# Reading a nanobody interface with a MoaD/ThiS family protein

The target, a MoaD/ThiS family protein from Pseudomonadota: MVSVTFISTFRPALGGADALEIEAKTLRELMRKLVKKYPRLQKHIDEGIALAVDGEIYRDNWDVEIPDGSEVYLMPRIQGG

The starting nanobody, numbered sequentially along its chain: QVQLAETGGGLVQPGGARTLSCAASESISSFYILGWYRQAPGKPRELVAEILNNYRANYGDSLKGRFTISRDNAANTVNLQMNNLAPEDTALYYCNAIRFAKGGRYTYWGQGTQVTVSS

Modelled complex:
């Protein structure tokens, strides 16, 4: 079970939700399940997102395994920095 | 310890304007997200505005167009310009900063500055 939290900019795509619990073994599986539940997230993903798994930021490596009980935070990707 | 200090609160007339400023004890460029939240008595804390390291800003519902967030890296502050204030804007306003590092997501809050719009 993974705890997923979102930057406030994504809240409209989530119908006002700001957190959820979801089963996923990889970031790729997590993103697939999130888009299935919240199709409007696809626009944010297409514009560029970053995911922080327990504070470690991933931008392109979606096959990273997510430890059970991890916190994942979704946010827009930014250049440099 | 990261410290955030808000200034600019006080009493303001309806229709008035006010700028809040938040100074950080370290470079604001070290934070991925900077923002302003507010909490009125008996209500949950709500987003007012947030600004990313790339200057992308987002605003709470119905606040867009009246409030503007900006960052000033030279002054090391994040500012909130509030225009056309109304009694419903009366709240304690908090500066917020978020950093990602080994060990997790680190969230920092100021003590808040009160804005009171007289009726």
């Amino acid at each position: 079970m993974v705890s997923v939290t979102f930057i406030s900019t994504f809240r409209p795509a989530l119908g006002g939700a700001d957190a959820l619990e979801i089963e996923a073994k990889t970031l790729r599986e997590l993103m697939r399940k999130l888009v299935k539940k919240y199709p409007r997230l696809q626009k944010h993903i297409d514009e560029g997102i970053a995911l922080a798994v327990d504070g470690e930021i991933y931008r392109d490596n979606w096959d990273v395994e997510i430890p059970d009980g991890s916190e994942v935070y979704l946010m827009p990707r930014i250049q440099g920095g | 310890q990261v410290q955030l200090a808000e200034t600019g609160g006080g009493l303001v007339q309806p229709g008035g304007a006010r700028t809040l400023s938040c100074a950080a004890s370290e470079s604001i460029s070290s934070f991925y997200i900077l923002g302003w939240y507010r909490q009125a008595p008996g209500k949950p804390r709500e987003l007012v505005a947030e600004i990313l390291n790339n200057y992308r800003a987002n605003y709470g519902d119905s606040l867009k167009g009246r409030f503007t967030i900006s960052r000033d890296n030279a002054a090391n502050t994040v500012n909130l310009q509030m225009n056309n204030l109304a009694p419903e804007d009366t709240a304690l306003y908090y500066c917020n900063a978020i950093r990602f590092a080994k060990g997790g997501r680190y969230t920092y809050w100021g003590q808040g500055t009160q804005v009171t719009v007289s009726s």

Every structure here, and every rise, fall or standstill in binding, is computed rather than measured.

## The CDR2 loop

Suppose the starting nanobody, our baseline, acquires L52N in CDR2. Which way does binding move?

Prediction: downward. Leu52 rests against the target's Pro76 and Ile78, whereas the Asn52 design finds no reliable binding position. A polar amide probably suits this greasy patch poorly.

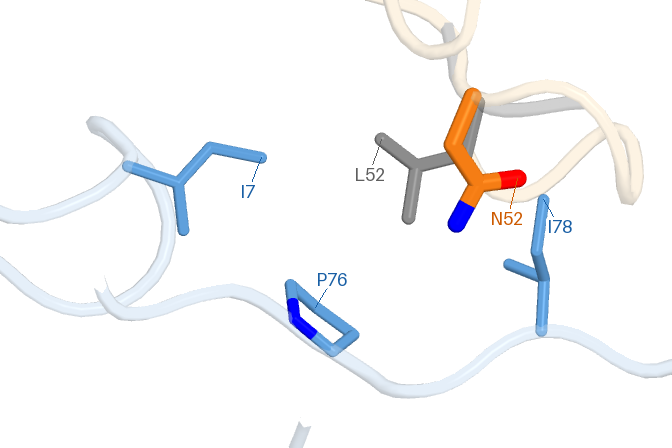
L52N overlaid on the baseline's pose near Ile7, Pro76 and Ile78, with the old side chain gray, the new one orange and target residues blue. These views use one predicted model apiece and draw its polar contacts as dashes; some don't hold up in repeat predictions, and the text doesn't count them.

How does N53L, next door, affect the favourability of binding?

Prediction: it goes up. Both side chains touch the target's Ile78, but leucine is plausibly the better partner for a hydrocarbon. The nanobody's framework Tyr37 also gains a hydrogen bond to the target's Ser8. This design becomes the baseline.

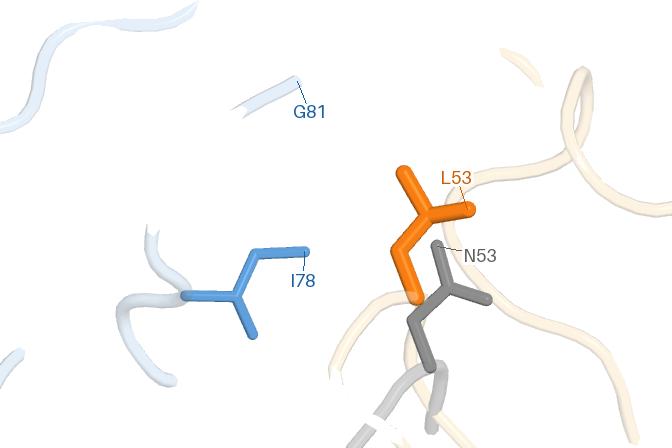
N53L beside the target's Ile78 and Gly81.

## The CDR3 loop

Introduce A101M and R105N together in CDR3. Should binding drop?

Prediction: no, it rises, and both mutations are kept. Residue 101 only grazes the target's Asp54 and Gly55, before and after. Arg105 hydrogen-bonds to the target's Thr5, forms a salt bridge with Glu71 and lies against Tyr73. Asn105 instead touches Glu71 and hydrogen-bonds to the backbone of Ala52, Gly55 and Glu71. Elsewhere, the nanobody's Ile98 reaches Tyr73, while its Arg56 loses a salt bridge to the target's Glu47. The backbone bonds are a tempting explanation, but neither mutation is tested alone.

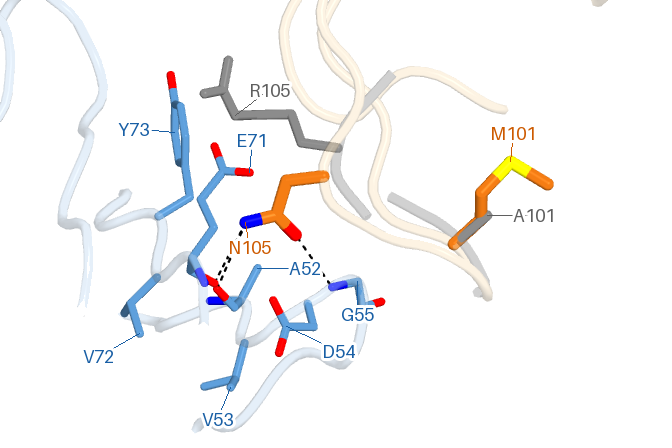
R105N and A101M with the target's Ala52 to Gly55 and Glu71 to Tyr73.

If this baseline takes on N105Q, where does binding go?

Prediction: sharply down. Glutamine offers the same amide one carbon farther out, yet no dependable pose emerges. Asparagine's bonds to the target backbone seem to require just the right reach.

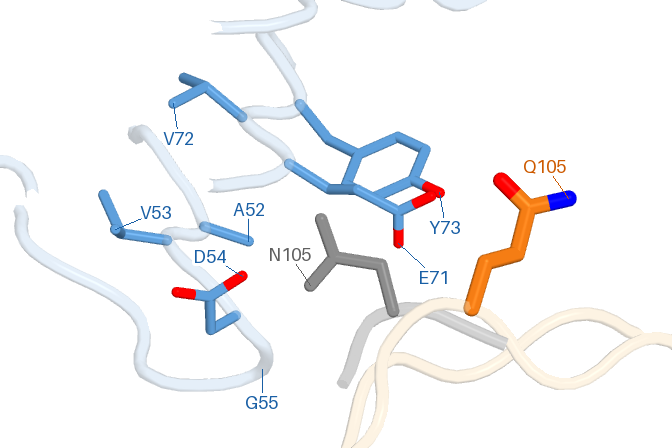
N105Q near the target's Ala52, Gly55 and Glu71.

## Between CDR2 and CDR3

What does Y55H in CDR2 do to the favourability of binding?

Prediction: very little, so the baseline stands. Neither ring holds a lasting contact with the target. The nanobody's Glu50 gains a bond to the target's Thr9 backbone, Arg56 meets Pro76, and Asn105 stops leaning on Glu71, with no evident net effect.

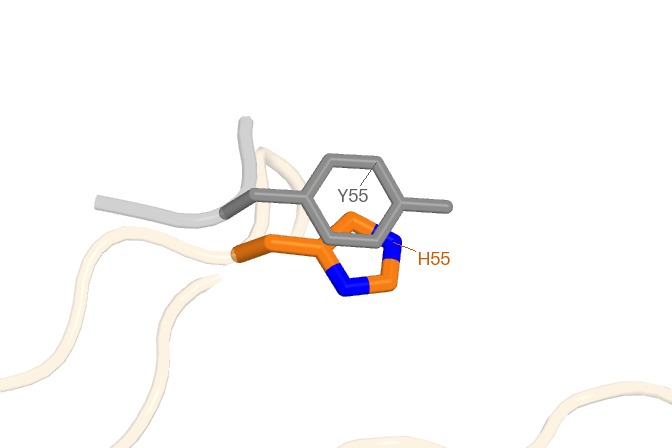
Y55H, with no target residue close enough to draw.

Assume L53Y in CDR2 and N105L in CDR3 arrive together. Does binding fall?

Prediction: yes, steeply, and the design has no trustworthy pose. Leucine at 105 cannot make asparagine's side-chain hydrogen bonds, and tyrosine at 53 brings more bulk to the target's Ile78. Either could be responsible.

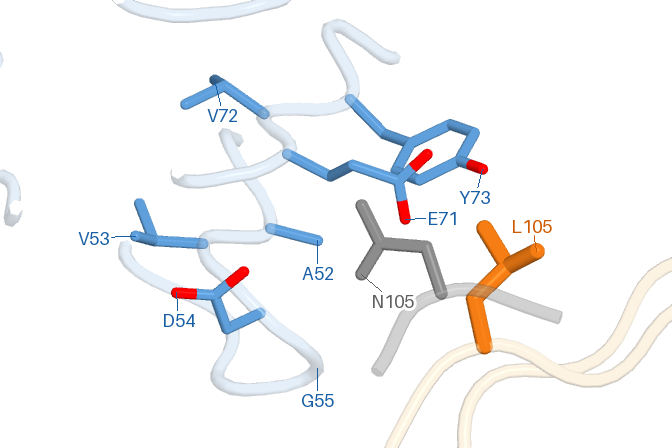
N105L near the target's Ala52, Gly55 and Glu71.

Imagine the baseline with M101Y in CDR3. Which direction does binding take?

Prediction: down. Tyrosine, like methionine, merely brushes the target's Asp54 and Gly55. However, the nanobody's Leu52, Leu53 and Asn105 lose their packing against Pro76, Ile78 and Glu71, respectively. The ring may shift how the nanobody sits, though its own contacts do not explain the result.

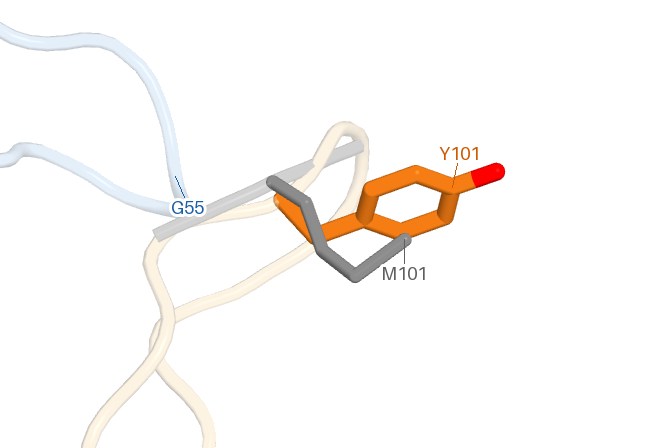
M101Y beside the target's Gly55.

## Along CDR2

How is the favourability of binding affected by N54D in CDR2?

Prediction: it improves, giving a new baseline. Aspartate keeps asparagine's contact with the target's Ile78 and adds a hydrogen bond to the Gln79 backbone. The nanobody's Arg56 also bonds to the backbone of the target's Arg77. A carboxylate is a good acceptor for a backbone NH, which may help secure this loop.

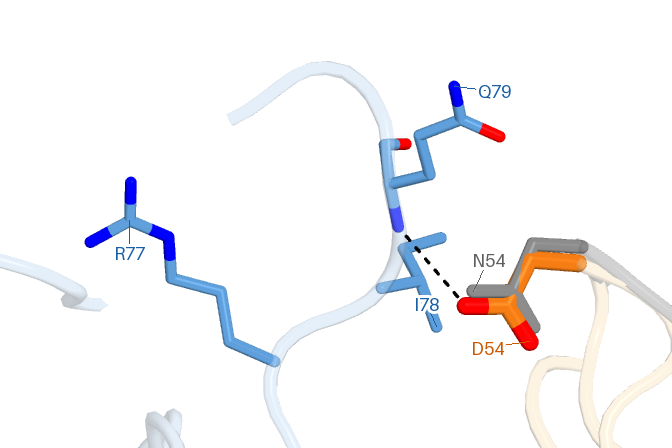
N54D beside the target's Arg77, Ile78 and Gln79.

Now introduce N58F, farther along CDR2. Is binding expected to drop?

Prediction: no, it climbs, and the mutation joins the baseline. Asn58 touches only the target's Thr9, while Phe58 extends to Pro76 as well. Aromatic faces stack well on proline rings, a likely source of the gain.

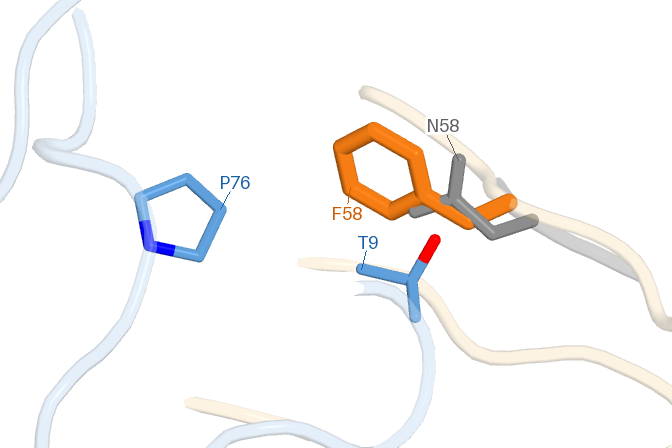
N58F with the target's Thr9 and Pro76.

Were the baseline to acquire D54E and F58L, both in CDR2, how would binding move?

Prediction: far downward. Glu54 still touches the target's Ile78 but misses the Gln79 backbone, and Leu58 retains Thr9 but not Pro76. The nanobody's Tyr32 and Glu50 also lose their bonds to the target backbone. Both swaps look conservative, and we cannot divide the cost between them.

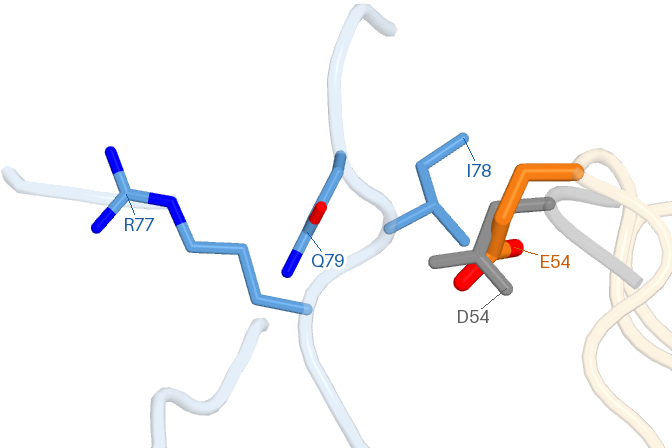
D54E beside the target's Arg77, Ile78 and Gln79.

What happens to the favourability of binding with E50L, at the start of CDR2?

Prediction: it falls heavily. Glu50 nestles against the target's Ile7 and Ser8 and hydrogen-bonds to the Thr9 backbone. Leucine has no group to make that bond, and its design yields no convincing pose.

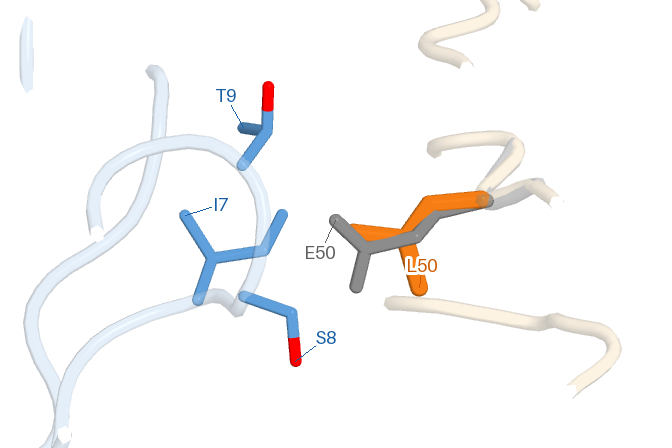
E50L overlaid on the baseline's pose near the target's Ile7, Ser8 and Thr9.

Assume the smaller E50A instead. Does binding decline?

Prediction: yes, greatly, again without a settled pose. Alanine is unlikely to crowd anything, so excess bulk cannot readily explain both results. The shared loss of glutamate's polar tip, which reaches the target's Thr9 backbone, is the likelier cause.

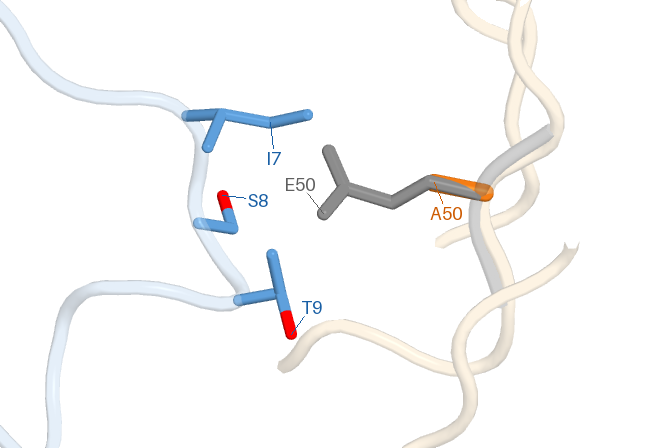
E50A overlaid on the baseline's pose near the target's Ile7, Ser8 and Thr9.

## Around the three loops

Give the baseline Y32F in CDR1. Which way does binding shift?

Prediction: downward. Phenylalanine preserves the ring's contacts with the target's Ile57, Met75 and Ile78, but the hydrogen bonds to the Pro76 and Ile78 backbone disappear. Only the hydroxyl has been removed, so those bonds appear to matter.

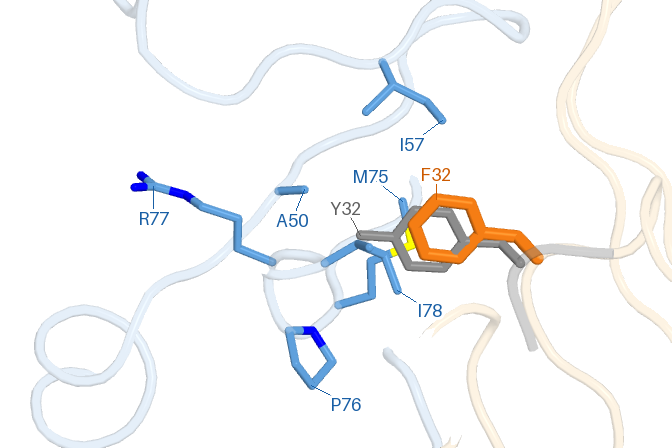
Y32F among the target's Ile57, Met75, Pro76 and Ile78.

How does the favourability of binding respond to N105K in CDR3?

Prediction: it decreases. Lysine lies against the target's Tyr73, giving up the backbone bonds to Ala52, Gly55 and Glu71, and the nanobody's Ile98 loses touch with Tyr73. Despite its charge, lysine forms no salt bridge with Glu71. A short amide seems the best fit among the residues tried here.

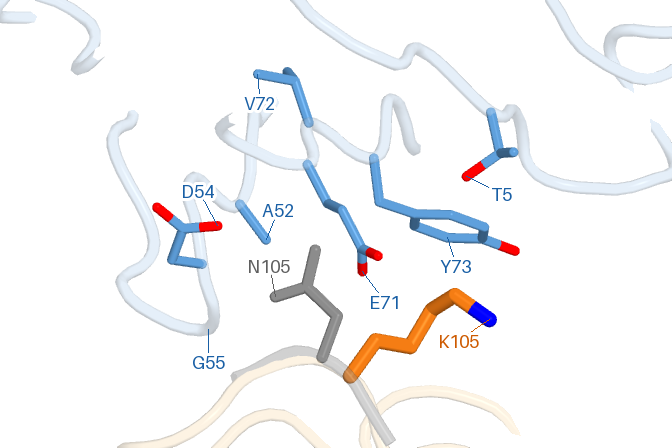
N105K near the target's Ala52, Gly55, Glu71 and Tyr73.

Suppose F58P is introduced in CDR2. Should we expect weaker binding?

Prediction: yes, much weaker. Proline touches the target's Thr9 but falls short of Pro76, as asparagine and leucine do. Proline also constrains the nanobody's backbone, which may add to the cost.

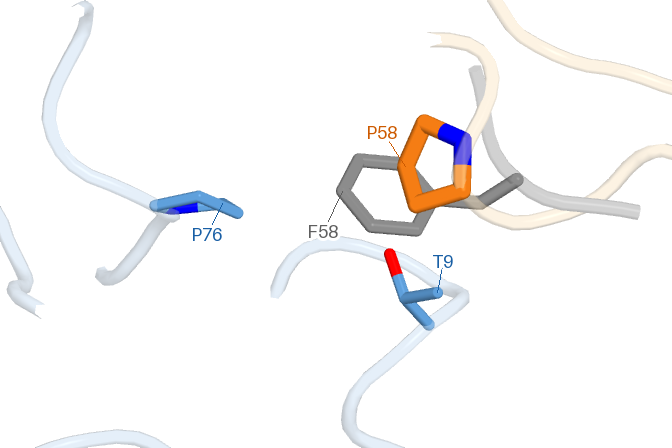
F58P with the target's Thr9 and Pro76.

If the baseline picks up D54L in CDR2, where does binding head?

Prediction: a long way down. Leucine still meets the target's Ile78 but cannot bond to the Gln79 backbone, and the nanobody's Tyr32 loses its bonds to Pro76 and Ile78. Of the residues tried at 54, only aspartate makes the Gln79 bond, suggesting that both length and charge count.

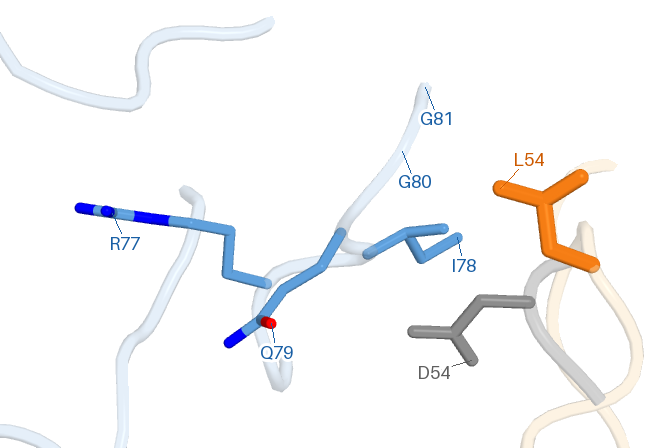
D54L beside the target's Arg77 through Gly81.

## What the target wants

The best design carries N53L, N54D, N58F, A101M and R105N. It is predicted to bind far better than the starting nanobody, with a confidently modelled interface.

Its sequence: QVQLAETGGGLVQPGGARTLSCAASESISSFYILGWYRQAPGKPRELVAEILLDYRAFYGDSLKGRFTISRDNAANTVNLQMNNLAPEDTALYYCNAIRFMKGGNYTYWGQGTQVTVSS

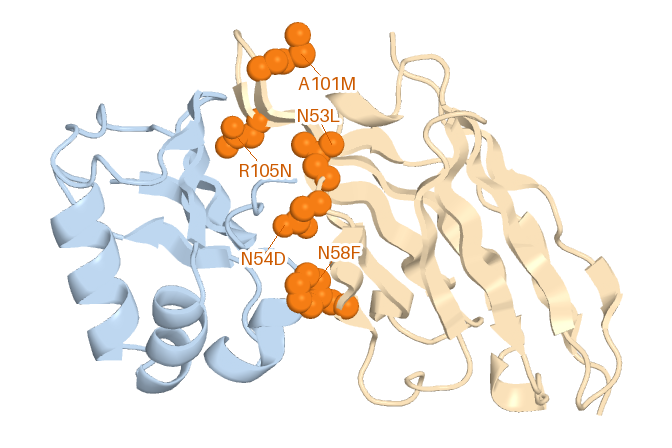
The whole final complex, with the target pale blue, the nanobody pale orange and side chains that differ from the start as orange spheres.

The predictions favor nonpolar cover for the target's Pro76 and Ile78, supplied by leucines at nanobody positions 52 and 53 and an aromatic ring at 58. The nanobody's Ile33, Ile98 and Phe100 surround the target's Tyr73, and its Tyr37 and Leu47 meet Ser8, though none of these is varied.

They also favor polar side chains that reach the target's backbone precisely: Tyr32 for Pro76 and Ile78, Glu50 for Thr9, Asp54 for Gln79, and Asn105 for Ala52, Gly55 and Glu71. Position 55 tolerates either tyrosine or histidine.

The changes to avoid, by these predictions, are removing those hydrogen-bonding groups, lengthening residue 105, or placing asparagine at 52, proline at 58 or tyrosine at 101.